Scientist: The target is an NYN domain-containing protein from Bacillus sp. UMB0728, possibly just one domain of it, and the binder is an antibody Fv.

Target sequence: MGGFRMKKRAAILIDEMNAIKQIHKLGIEGINPWKVFFQTVEKIYINKPTDYRFYGAVISKSLDPERNRKRSRFFNRLSRDGIKVKEGFVVLDHKGALVEKGVDVQLSLDLLELSLKGFDEVIVFSADGDLVPAVHRAQRNGTIVKAILSKNVPAGHLSEAVDEIIRLEDVISHIPSDHKSVRQKKIPNNYKECGVA

Starting heavy and light chains: VH: QVQLVQSGAEVKKPGASVKLSCKASGYTFTSYFMNWVRQAPGQGLEWIGRINPKTGFKSYAQKFQGRATLTADESTSTAYMELSSLRSEDTAVYFCARTEKGDYTFFIAYWGQGTLVTVSS VL: DIQMTQSPSSLSASVGDRVTITCRASQSIILRLNWYQQKPGKAPKLLIYAASNLASGVPSRFSGSGSGTDFTLTISSLQPEDFATYYCQQSLTVSRTFGQGTKVEIK

Backbone model:
């Protein structure tokens, strides 16, 4: 440490499923491209070299080849934008429902890894209280951990553990409207609308 | 019902250290960050740092890095601030103050009564 | 550190006056600004958080406005108990910083 300053570094980790649930409660269908969201957070809250990471699951080709192709194309677009994509997977549970696996574990491991690499701060877009042990471990390694959270979503234990909260509503207000699609009200068949998912 | 009760006034010589205490009651001590803020006579407020009592994680203003040490004892619900290498300009009232977490906004809401530290030769 | 500059440093006013205090941040702090009132010999008291939200028990004659770098505290009709020093404080960064204070004195 003597005569050298450590290079200041930050990261933004987005848990897709948790993030989208929060964004939907604000009446917004999606953010396109996600790079704009990362850049907005970096510009306003960080202002230093920032690693962008996106955590999402993909269904296997054997379960649904068309969804697999669509998700893979989406993830490839993120990668072309300089976003490091971390893939989980989808399985069937004992009731036959589709369940996302591996995303939370990868995010938690990455949070710990980044803290061991000496990152100054990590921002997590998730409301998942299961992250709290990883948050505490990163903090003990000297990393500031912040969460992006909406007022509309109770976060509980995670909000108690982090060093600061970044209000999702504030980030969204700084994203140009042509990058935010408005959620459509559910419309009866005689009024419908968007026929494509 | 939240109460923060601070230790009594201190008189110190330059070069000494002081350790101040802040006893919390009326809430779950480990659920909220504890801040320390000082105010020199006739001067404004100056944030020193804060501690997460649950994890022991601390953050300091740059001016106090290396001189201030924050600790917390969960078993007694007491936060401590130690300031070393005292100078006359460290003469101030030192407040402990609890962070409040309303509406995902962190702000300092509950203050102790303050402890006067006087540094004089 | 983000520098917070208040104006004026002091002012004299009469009971019933409208009082306006400004606070400027050295960079955007969005809405992450708090206002405190302090009377001599007492700890500070929170008035406003997140630029415009009244803290519990604070009279409605107090209001806050602004965003980005420029913020205002307004007392619509000054009362005898409002003669005090007022501080703004940014909460964007972990390292909190206060303005230098504005003393409101009786004319």
């Amino acid at each position: 440490m003597g005569g050298f300053r450590m290079k200041k570094r930050a990261a933004i980790l987005i848990d897709e499923m948790n993030a989208i649930k929060q964004i939907h409660k604000l009446g917004i269908e999606g953010i396109n491209p996600w790079k704009v969201f990362f850049q907005t957070v970096e510009k306003i809250y960080i202002n230093k070299p920032t690693d962008y990471r996106f955590y999402g699951a993909v269904i296997s080709k054997s379960l649904d080849p068309e969804r697999n192709r669509k998700r893979s194309r989406f993830f490839n677009r993120l990668s072309r934008d300089g976003i490091k994509v971390k893939e989980g997977f989808v399985v069937l549970d004992h009731k036959g429902a589709l369940v996302e696996k591996g995303v939370d574990v990868q995010l938690s491991l990455d949070l710990l890894e980044l803290s061991l690499k000496g990152f100054d701060e990590v921002i997590v877009f998730s409301a998942d209280g299961d992250l709290v042990p990883a948050v505490h471990r990163a903090q003990r390694n000297g990393t500031i951990v912040k969460a992006i959270l909406s007022k509309n979503v109770p976060a509980g234990h995670l909000s108690e553990a982090v060093d600061e909260i970044i209000r999702l509503e504030d980030v969204i207000s700084h994203i140009p409207s042509d990058h935010k699609s408005v959620r459509q009200k559910k419309i009866p068949n005689n009024y419908k609308e968007c026929g494509v998912a | 019902q939240v109460q923060l009760v601070q230790s009594g006034a201190e008189v110190k010589k330059p070069g000494a250290s002081v350790k101040l205490s802040c006893k919390a009651s009326g809430y779950t001590f480990t659920s909220y960050f504890m801040n320390w803020v000082r105010q020199a006579p006739g001067q404004g407020l100056e944030w020193i740092g804060r501690i997460n009592p649950k994890t022991g994680f601390k953050s300091y203003a740059q001016k106090f890095q290396g001189r201030a040490t924050l600790t917390a004892d969960e078993s007694t619900s007491t936060a401590y601030m130690e300031l070393s290498s005292l100078r006359s300009e460290d003469t101030a009232v030192y407040f402990c103050a609890r962070t409040e977490k309303g509406d995902y906004t962190f702000f300092i809401a509950y203050w102790g009564q303050g402890t006067l530290v006087t540094v004089s030769s | 550190d983000i520098q917070m500059t208040q104006s004026p440093s002091s002012l004299s006013a009469s009971v019933g006056d409208r009082v306006t205090i400004t606070c400027r941040a050295s960079q955007s702090i969005i809405l992450r600004l708090n206002w405190y009132q302090q009377k001599p010999g007492k700890a500070p008291k929170l008035l406003i958080y997140a630029a415009s939200n009244l803290a519990s028990g604070v009279p409605s004659r107090f209001s806050g406005s602004g965003s980005g770098t420029d913020f205002t505290l307004t007392i619509s009709s000054l009362q005898p108990e409002d003669f005090a020093t007022y501080y703004c404080q940014q909460s964007l960064t972990v390292s909190r910083t206060f303005g230098q204070g504005t003393k409101v004195e009786i004319k």

Where is the site?

Colleague: It centres on the target's stretch from S159 to R167, which includes acidic E160, D163 and E164 and hydrophobic I165. Around it lie H136 to I144, L149 to K151, and a patch formed by I44, Y45 and D170. Numbering runs sequentially along each chain and follows no antibody scheme. All structures and binding effects here come from computer models, not measurements.

Scientist: Does heavy-chain F106L + light-chain I30P undermine what the starting design does well?

Colleague: Yes, it is predicted to undermine it badly, so the start remains our template, the best design so far. There, heavy-chain F106 in CDR-H3 lies against the target's D163, E164 and I165, and light-chain I30 in CDR-L1 touches the target's I44, Y45 and D170. The variant has no reliable placement on the target. Leucine offers less surface than the ring and proline constrains a loop's backbone, so either could be responsible.

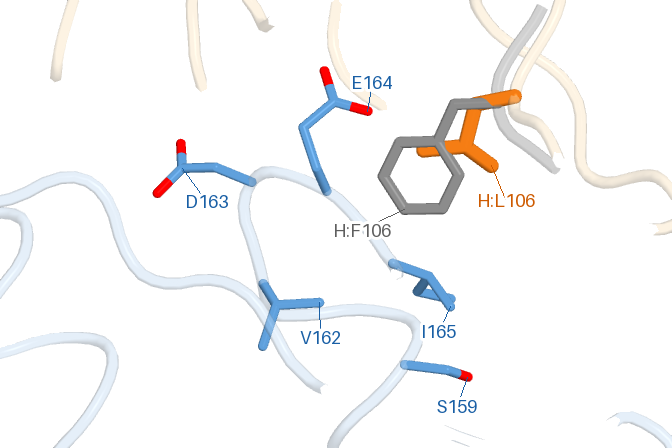
Heavy-chain F106L is laid onto the earlier design's pose beside target S159 and V162 to I165, with the old side chain gray, the new one orange and target residues blue. The close-ups each come from a single predicted structure, whose polar contacts are dashed; some don't hold up in repeat predictions, and the text doesn't count them.

Scientist: Does heavy-chain G102K weaken or strengthen binding?

Colleague: It strengthens predicted binding, and the variant becomes the template. The contacts don't explain why: neither residue at this CDR-H3 position touches the target consistently, and light-chain V94 even loses its contact with the target's E164. Replacing a flexible glycine might steady the loop, but that is a guess.

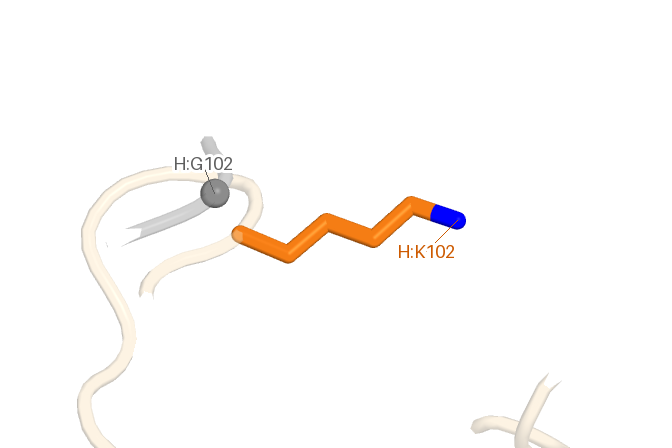
Heavy-chain G102K is shown with no target residue close enough to draw.

Scientist: Does heavy-chain F33N + R50I strengthen the hold on the target?

Colleague: No, predicted binding gets far weaker, and the template stays. Heavy-chain F33 in CDR-H1 rests against the target's D163, while heavy-chain R50 in CDR-H2 hydrogen bonds to that residue's backbone and forms a salt bridge with the target's E164. Without them, the models settle on no convincing arrangement. Isoleucine can supply neither the charge nor that hydrogen bond, a plausible cause, though the missing ring may matter too.

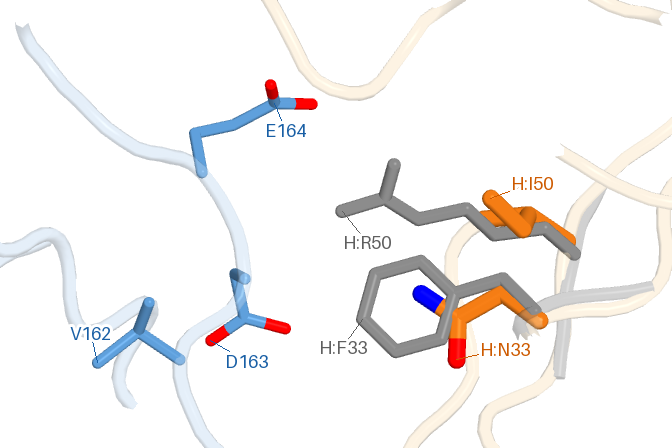
Heavy-chain F33N + R50I is laid onto the earlier design's pose near target V162, D163 and E164.

Scientist: Rate heavy-chain F106N: helps, hurts or neutral?

Colleague: It hurts a great deal in the predictions and is not kept. The ring's contacts with the target's D163 to I165 give way to a complex that can't be modelled reliably. This single substitution shows that the position is sensitive. Short, neutral asparagine probably can't fill the space or reach partners that would compensate.

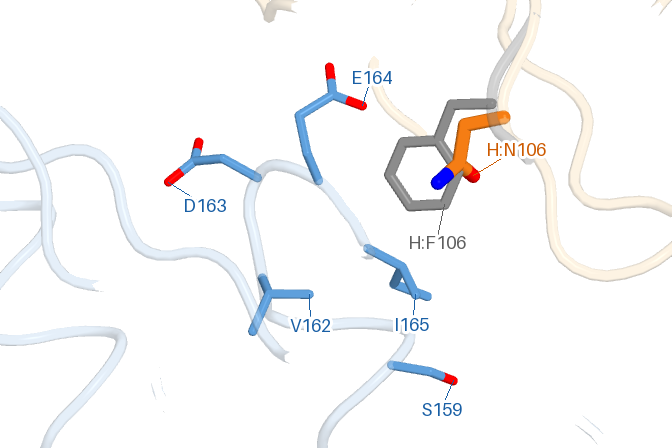
Heavy-chain F106N is laid onto the earlier design's pose alongside target S159 and V162 to I165.

Scientist: Does heavy-chain Y104L + light-chain L92F undermine the template's strengths?

Colleague: No, it is predicted to build on them, and both substitutions carry forward. In CDR-H3, heavy-chain L104 keeps tyrosine's contacts with the target's L149, S150, K151, I165 and R167, giving up a hydrogen bond to the backbone of target V153. In CDR-L3, light-chain F92 reaches the target's I44 as well as Y45, where leucine meets only Y45. A broader ring should suit that hydrophobic pair, but the credit can't be divided.

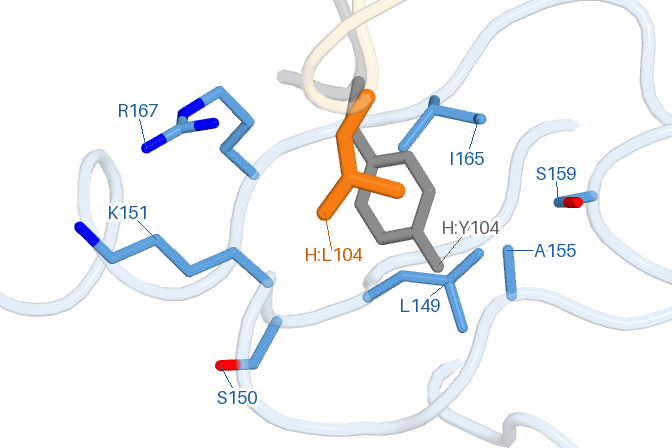
Heavy-chain Y104L appears among target L149, S150, K151, I165 and R167.

Scientist: Does heavy-chain F106K + light-chain I30L weaken or strengthen binding?

Colleague: The models say it strengthens binding, making this the new template. Heavy-chain K106 gives up the ring's contacts with target D163 and E164, still touches I165, and hydrogen bonds to the target's backbone at S159, E160 and V162. Lysine's long, positively tipped chain can reach backbone carbonyl oxygens, which may explain why it is accommodated where shorter asparagine is not.

Light-chain L30 keeps the target's Y45 and D170 but loses I44. Elsewhere, heavy-chain N52 gains a hydrogen bond to target Q139, and heavy-chain F57 and K101 pick up target T143 and I165, respectively. The lysine at 106 is the appealing explanation, although it isn't tested alone.

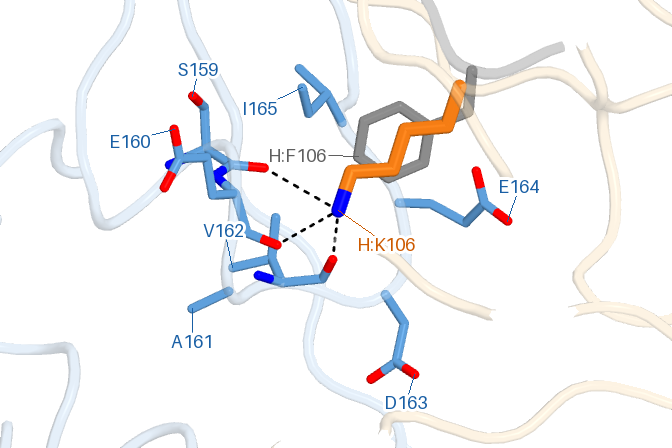
Heavy-chain F106K is shown beside the target stretch from S159 to I165.

Scientist: Does light-chain L30F strengthen the grip?

Colleague: No, binding is expected to be far weaker, so leucine stays. It sits against the target's Y45 and D170, whereas the phenylalanine variant finds no dependable docking position. Since isoleucine and leucine both fit here, I infer that a rigid ring is too bulky or awkwardly shaped.

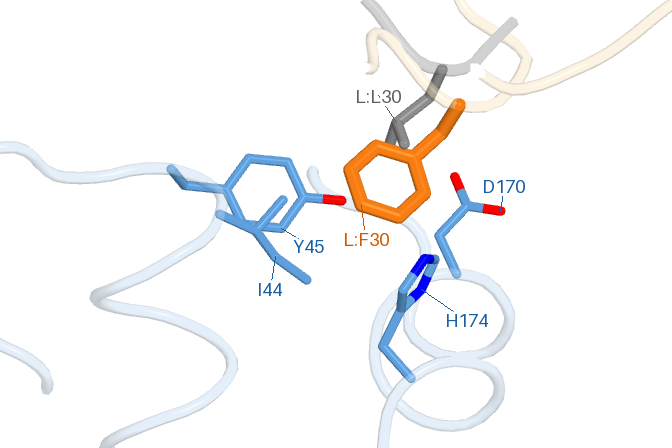
Light-chain L30F is drawn with target I44, Y45, D170 and H174.

Scientist: How would you rate heavy-chain F57L + light-chain F92L?

Colleague: It hurts predicted binding, and neither is kept. In CDR-H2, heavy-chain L57 retains the ring's contacts with target Q139 and G142 to I144 but loses D163. Light-chain L92 keeps target Y45 and loses I44. Heavy-chain K101 also lets go of target S159 and I165, while heavy-chain T55 and K106 gain some contact. The lost I44 contact fits a preference for phenylalanine at light-chain 92, without proving it.

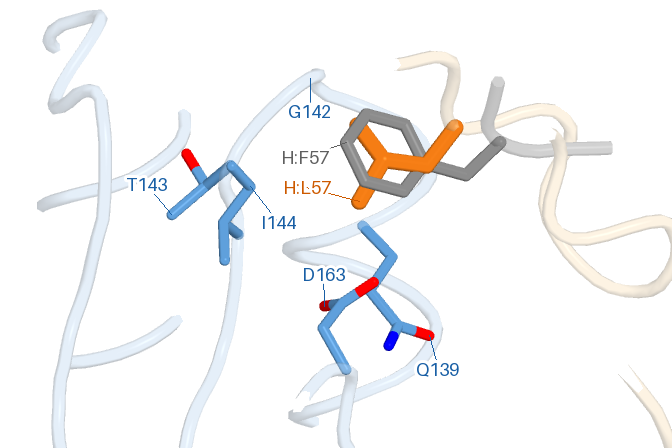
Heavy-chain F57L is shown near target Q139, G142, T143, I144 and D163.

Scientist: Does heavy-chain L104Y + light-chain A55G undermine the template?

Colleague: Yes, by prediction it does, so both are dropped. Heavy-chain Y104 regains the hydrogen bond to the target's V153 backbone and keeps L149 and I165, but loses S150, K151 and R167. Heavy-chain N52 loses its bond to target Q139, and heavy-chain K101 trades target S159 for a salt bridge with E160. Light-chain 55, in CDR-L2, has no lasting target contact either way, though glycine could loosen that loop. The new polar contacts apparently don't make up for the losses.

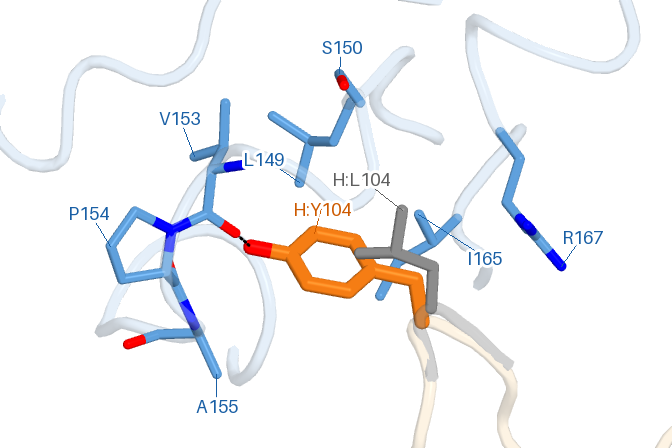
Heavy-chain L104Y is drawn with target L149, S150, V153 to A155, I165 and R167.

Scientist: Does heavy-chain K101L + L104Y weaken or strengthen binding?

Colleague: Neither; predicted binding is steady and the template is unchanged. In CDR-H3, heavy-chain L101 can't make lysine's hydrogen bond to target S159, but it lies against S159, E160 and I165. Heavy-chain Y104 loses target S150 and hydrogen bonds to the backbone of V153, P154 and A155, while heavy-chain K106 slips off target I165. Gains and losses may simply cancel.

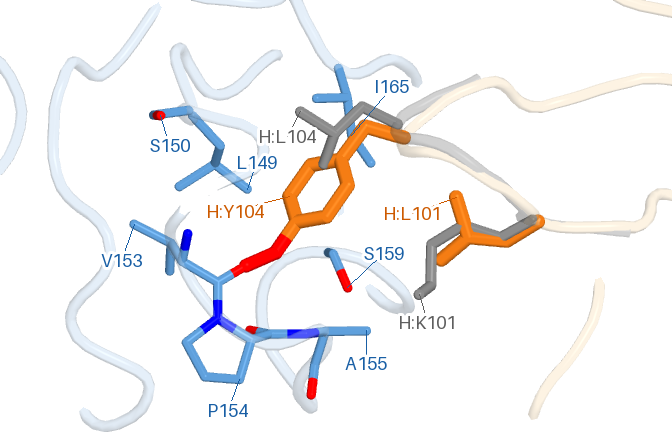
Heavy-chain K101L + L104Y appears near target L149, S150, V153 to A155, S159 and I165.

Scientist: Does light-chain L31S strengthen the hold?

Colleague: No, modelled binding stays roughly where it is, and the substitution isn't adopted. Neither leucine nor serine at this CDR-L1 position engages the target steadily, which fits the indifference. Heavy-chain K54 gains a backbone hydrogen bond to target R140 and heavy-chain T55 touches target Q139, with no evident benefit.

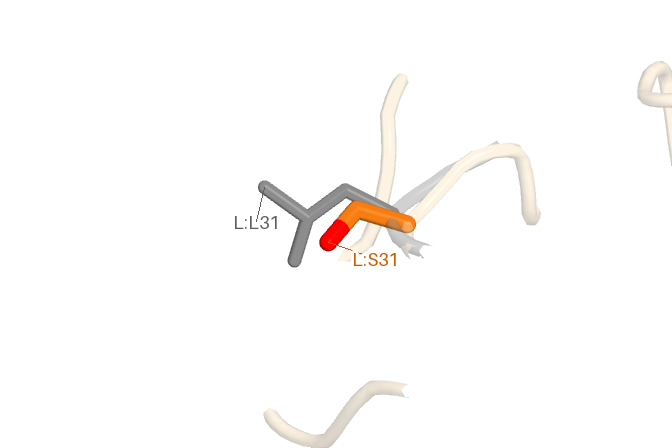
Light-chain L31S is shown without target residues, as none lies close enough.

Scientist: Heavy-chain D103S: helps, hurts or neutral?

Colleague: It is predicted to hurt severely, so aspartate stays. Direct contacts hardly explain that, since this CDR-H3 aspartate only grazes the target's R167, and serine only brushes its I165. Heavy-chain K101 does lose target S159 and I165, while heavy-chain K106 gains target D163. Perhaps the aspartate supports the loop's shape, or its charge complements R167 from a distance.

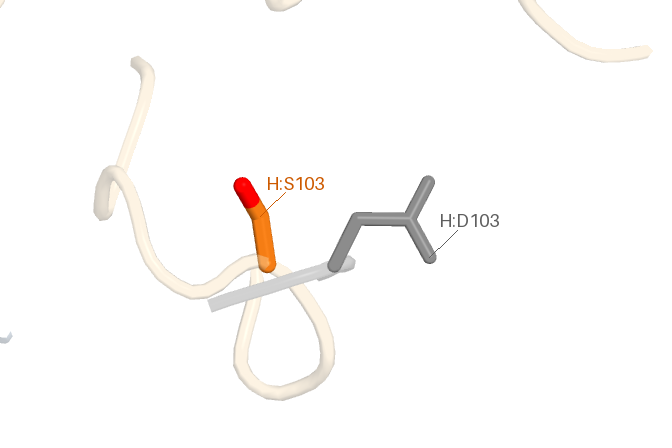
Heavy-chain D103S is shown with no target residue within drawing range.

Scientist: Does heavy-chain F57A + L104Y undermine what the template does well?

Colleague: No, it is expected to keep pace, though it doesn't replace the template. Heavy-chain A57 keeps only target Q139, losing G142 to I144 and D163, and heavy-chain Y104 touches just target I165 and R167. Heavy-chain T55 gains target Q139, heavy-chain K106 gains V162, and heavy-chain K101 exchanges S159 and I165 for a salt bridge with E160. Shedding so much contact at no clear cost suggests that the ring at heavy-chain 57 is dispensable.

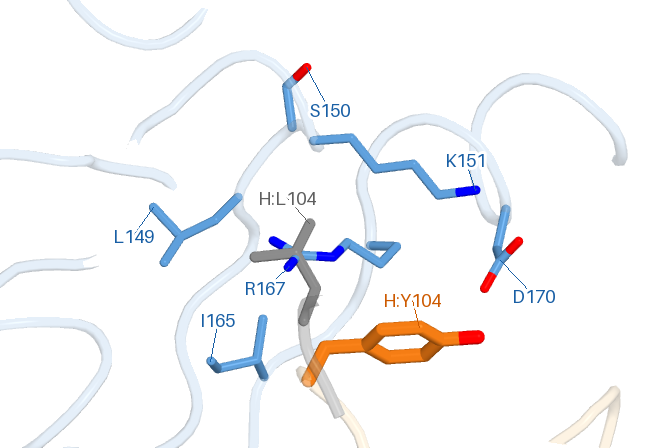
Heavy-chain L104Y is drawn beside target L149 to K151, I165, R167 and D170.

Scientist: Does heavy-chain F57A + K101L weaken or strengthen binding?

Colleague: It strengthens computed binding, and both join the template. Heavy-chain A57 again touches only target Q139, while heavy-chain K54 gains a backbone hydrogen bond to target R140 and heavy-chain T55 reaches Q139. Heavy-chain L101 rests on target S159 and E160, giving up lysine's hydrogen bond and I165 contact, and heavy-chain K106 also loses I165. A smaller residue may let CDR-H2 settle against the target helix, but neither substitution is isolated. Each merely breaks even when paired with heavy-chain L104Y, hinting that leucine is preferable at 104.

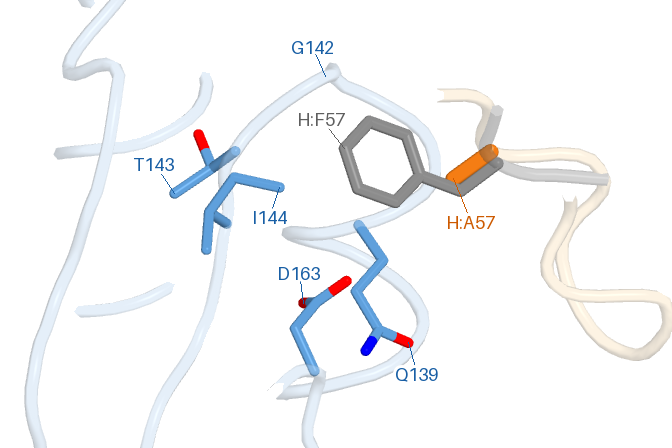
Heavy-chain F57A is shown with target Q139, G142, T143, I144 and D163.

Scientist: Which design is best overall?

Colleague: That one, with heavy-chain F57A + K101L + G102K + Y104L + F106K and light-chain I30L + L92F. Its interface is modelled confidently, and it is predicted to bind far better than the start.

Final sequences: VH: QVQLVQSGAEVKKPGASVKLSCKASGYTFTSYFMNWVRQAPGQGLEWIGRINPKTGAKSYAQKFQGRATLTADESTSTAYMELSSLRSEDTAVYFCARTELKDLTKFIAYWGQGTLVTVSS VL: DIQMTQSPSSLSASVGDRVTITCRASQSILLRLNWYQQKPGKAPKLLIYAASNLASGVPSRFSGSGSGTDFTLTISSLQPEDFATYYCQQSFTVSRTFGQGTKVEIK

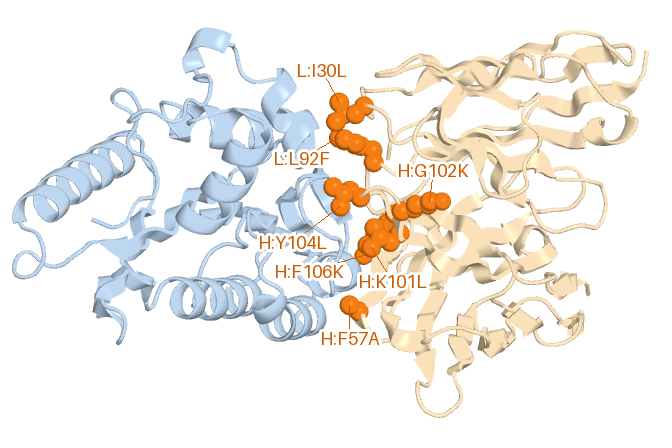
The whole final complex has the target in pale blue, the binder in pale orange and side chains that differ from the start as orange spheres.

Scientist: So what does this target want from a binder?

Colleague: The predictions favor positive side chains facing its central stretch: heavy-chain R50 and light-chain R96 at the acidic D163 and E164, and heavy-chain K106 at the backbone of S159, E160 and V162. Heavy-chain F33 rests on target D163, and light-chain R32 hydrogen bonds to the target's I165 backbone. Around this core, they favor hydrophobic side chains of suitable size: heavy-chain L104 near target L149 and I165, light-chain F92 on target I44 and Y45, and light-chain L30 beside Y45. Heavy-chain A57 and L101 do well together, and heavy-chain K102 and D103 are worth keeping despite little direct contact.

The predictions discourage asparagine at heavy-chain 106, serine at heavy-chain 103, phenylalanine at light-chain 30, and replacing heavy-chain F33 and R50 together. Tyrosine at heavy-chain 104 brings no predicted advantage, even when it adds hydrogen bonds. Preferences drawn from paired substitutions remain the least certain.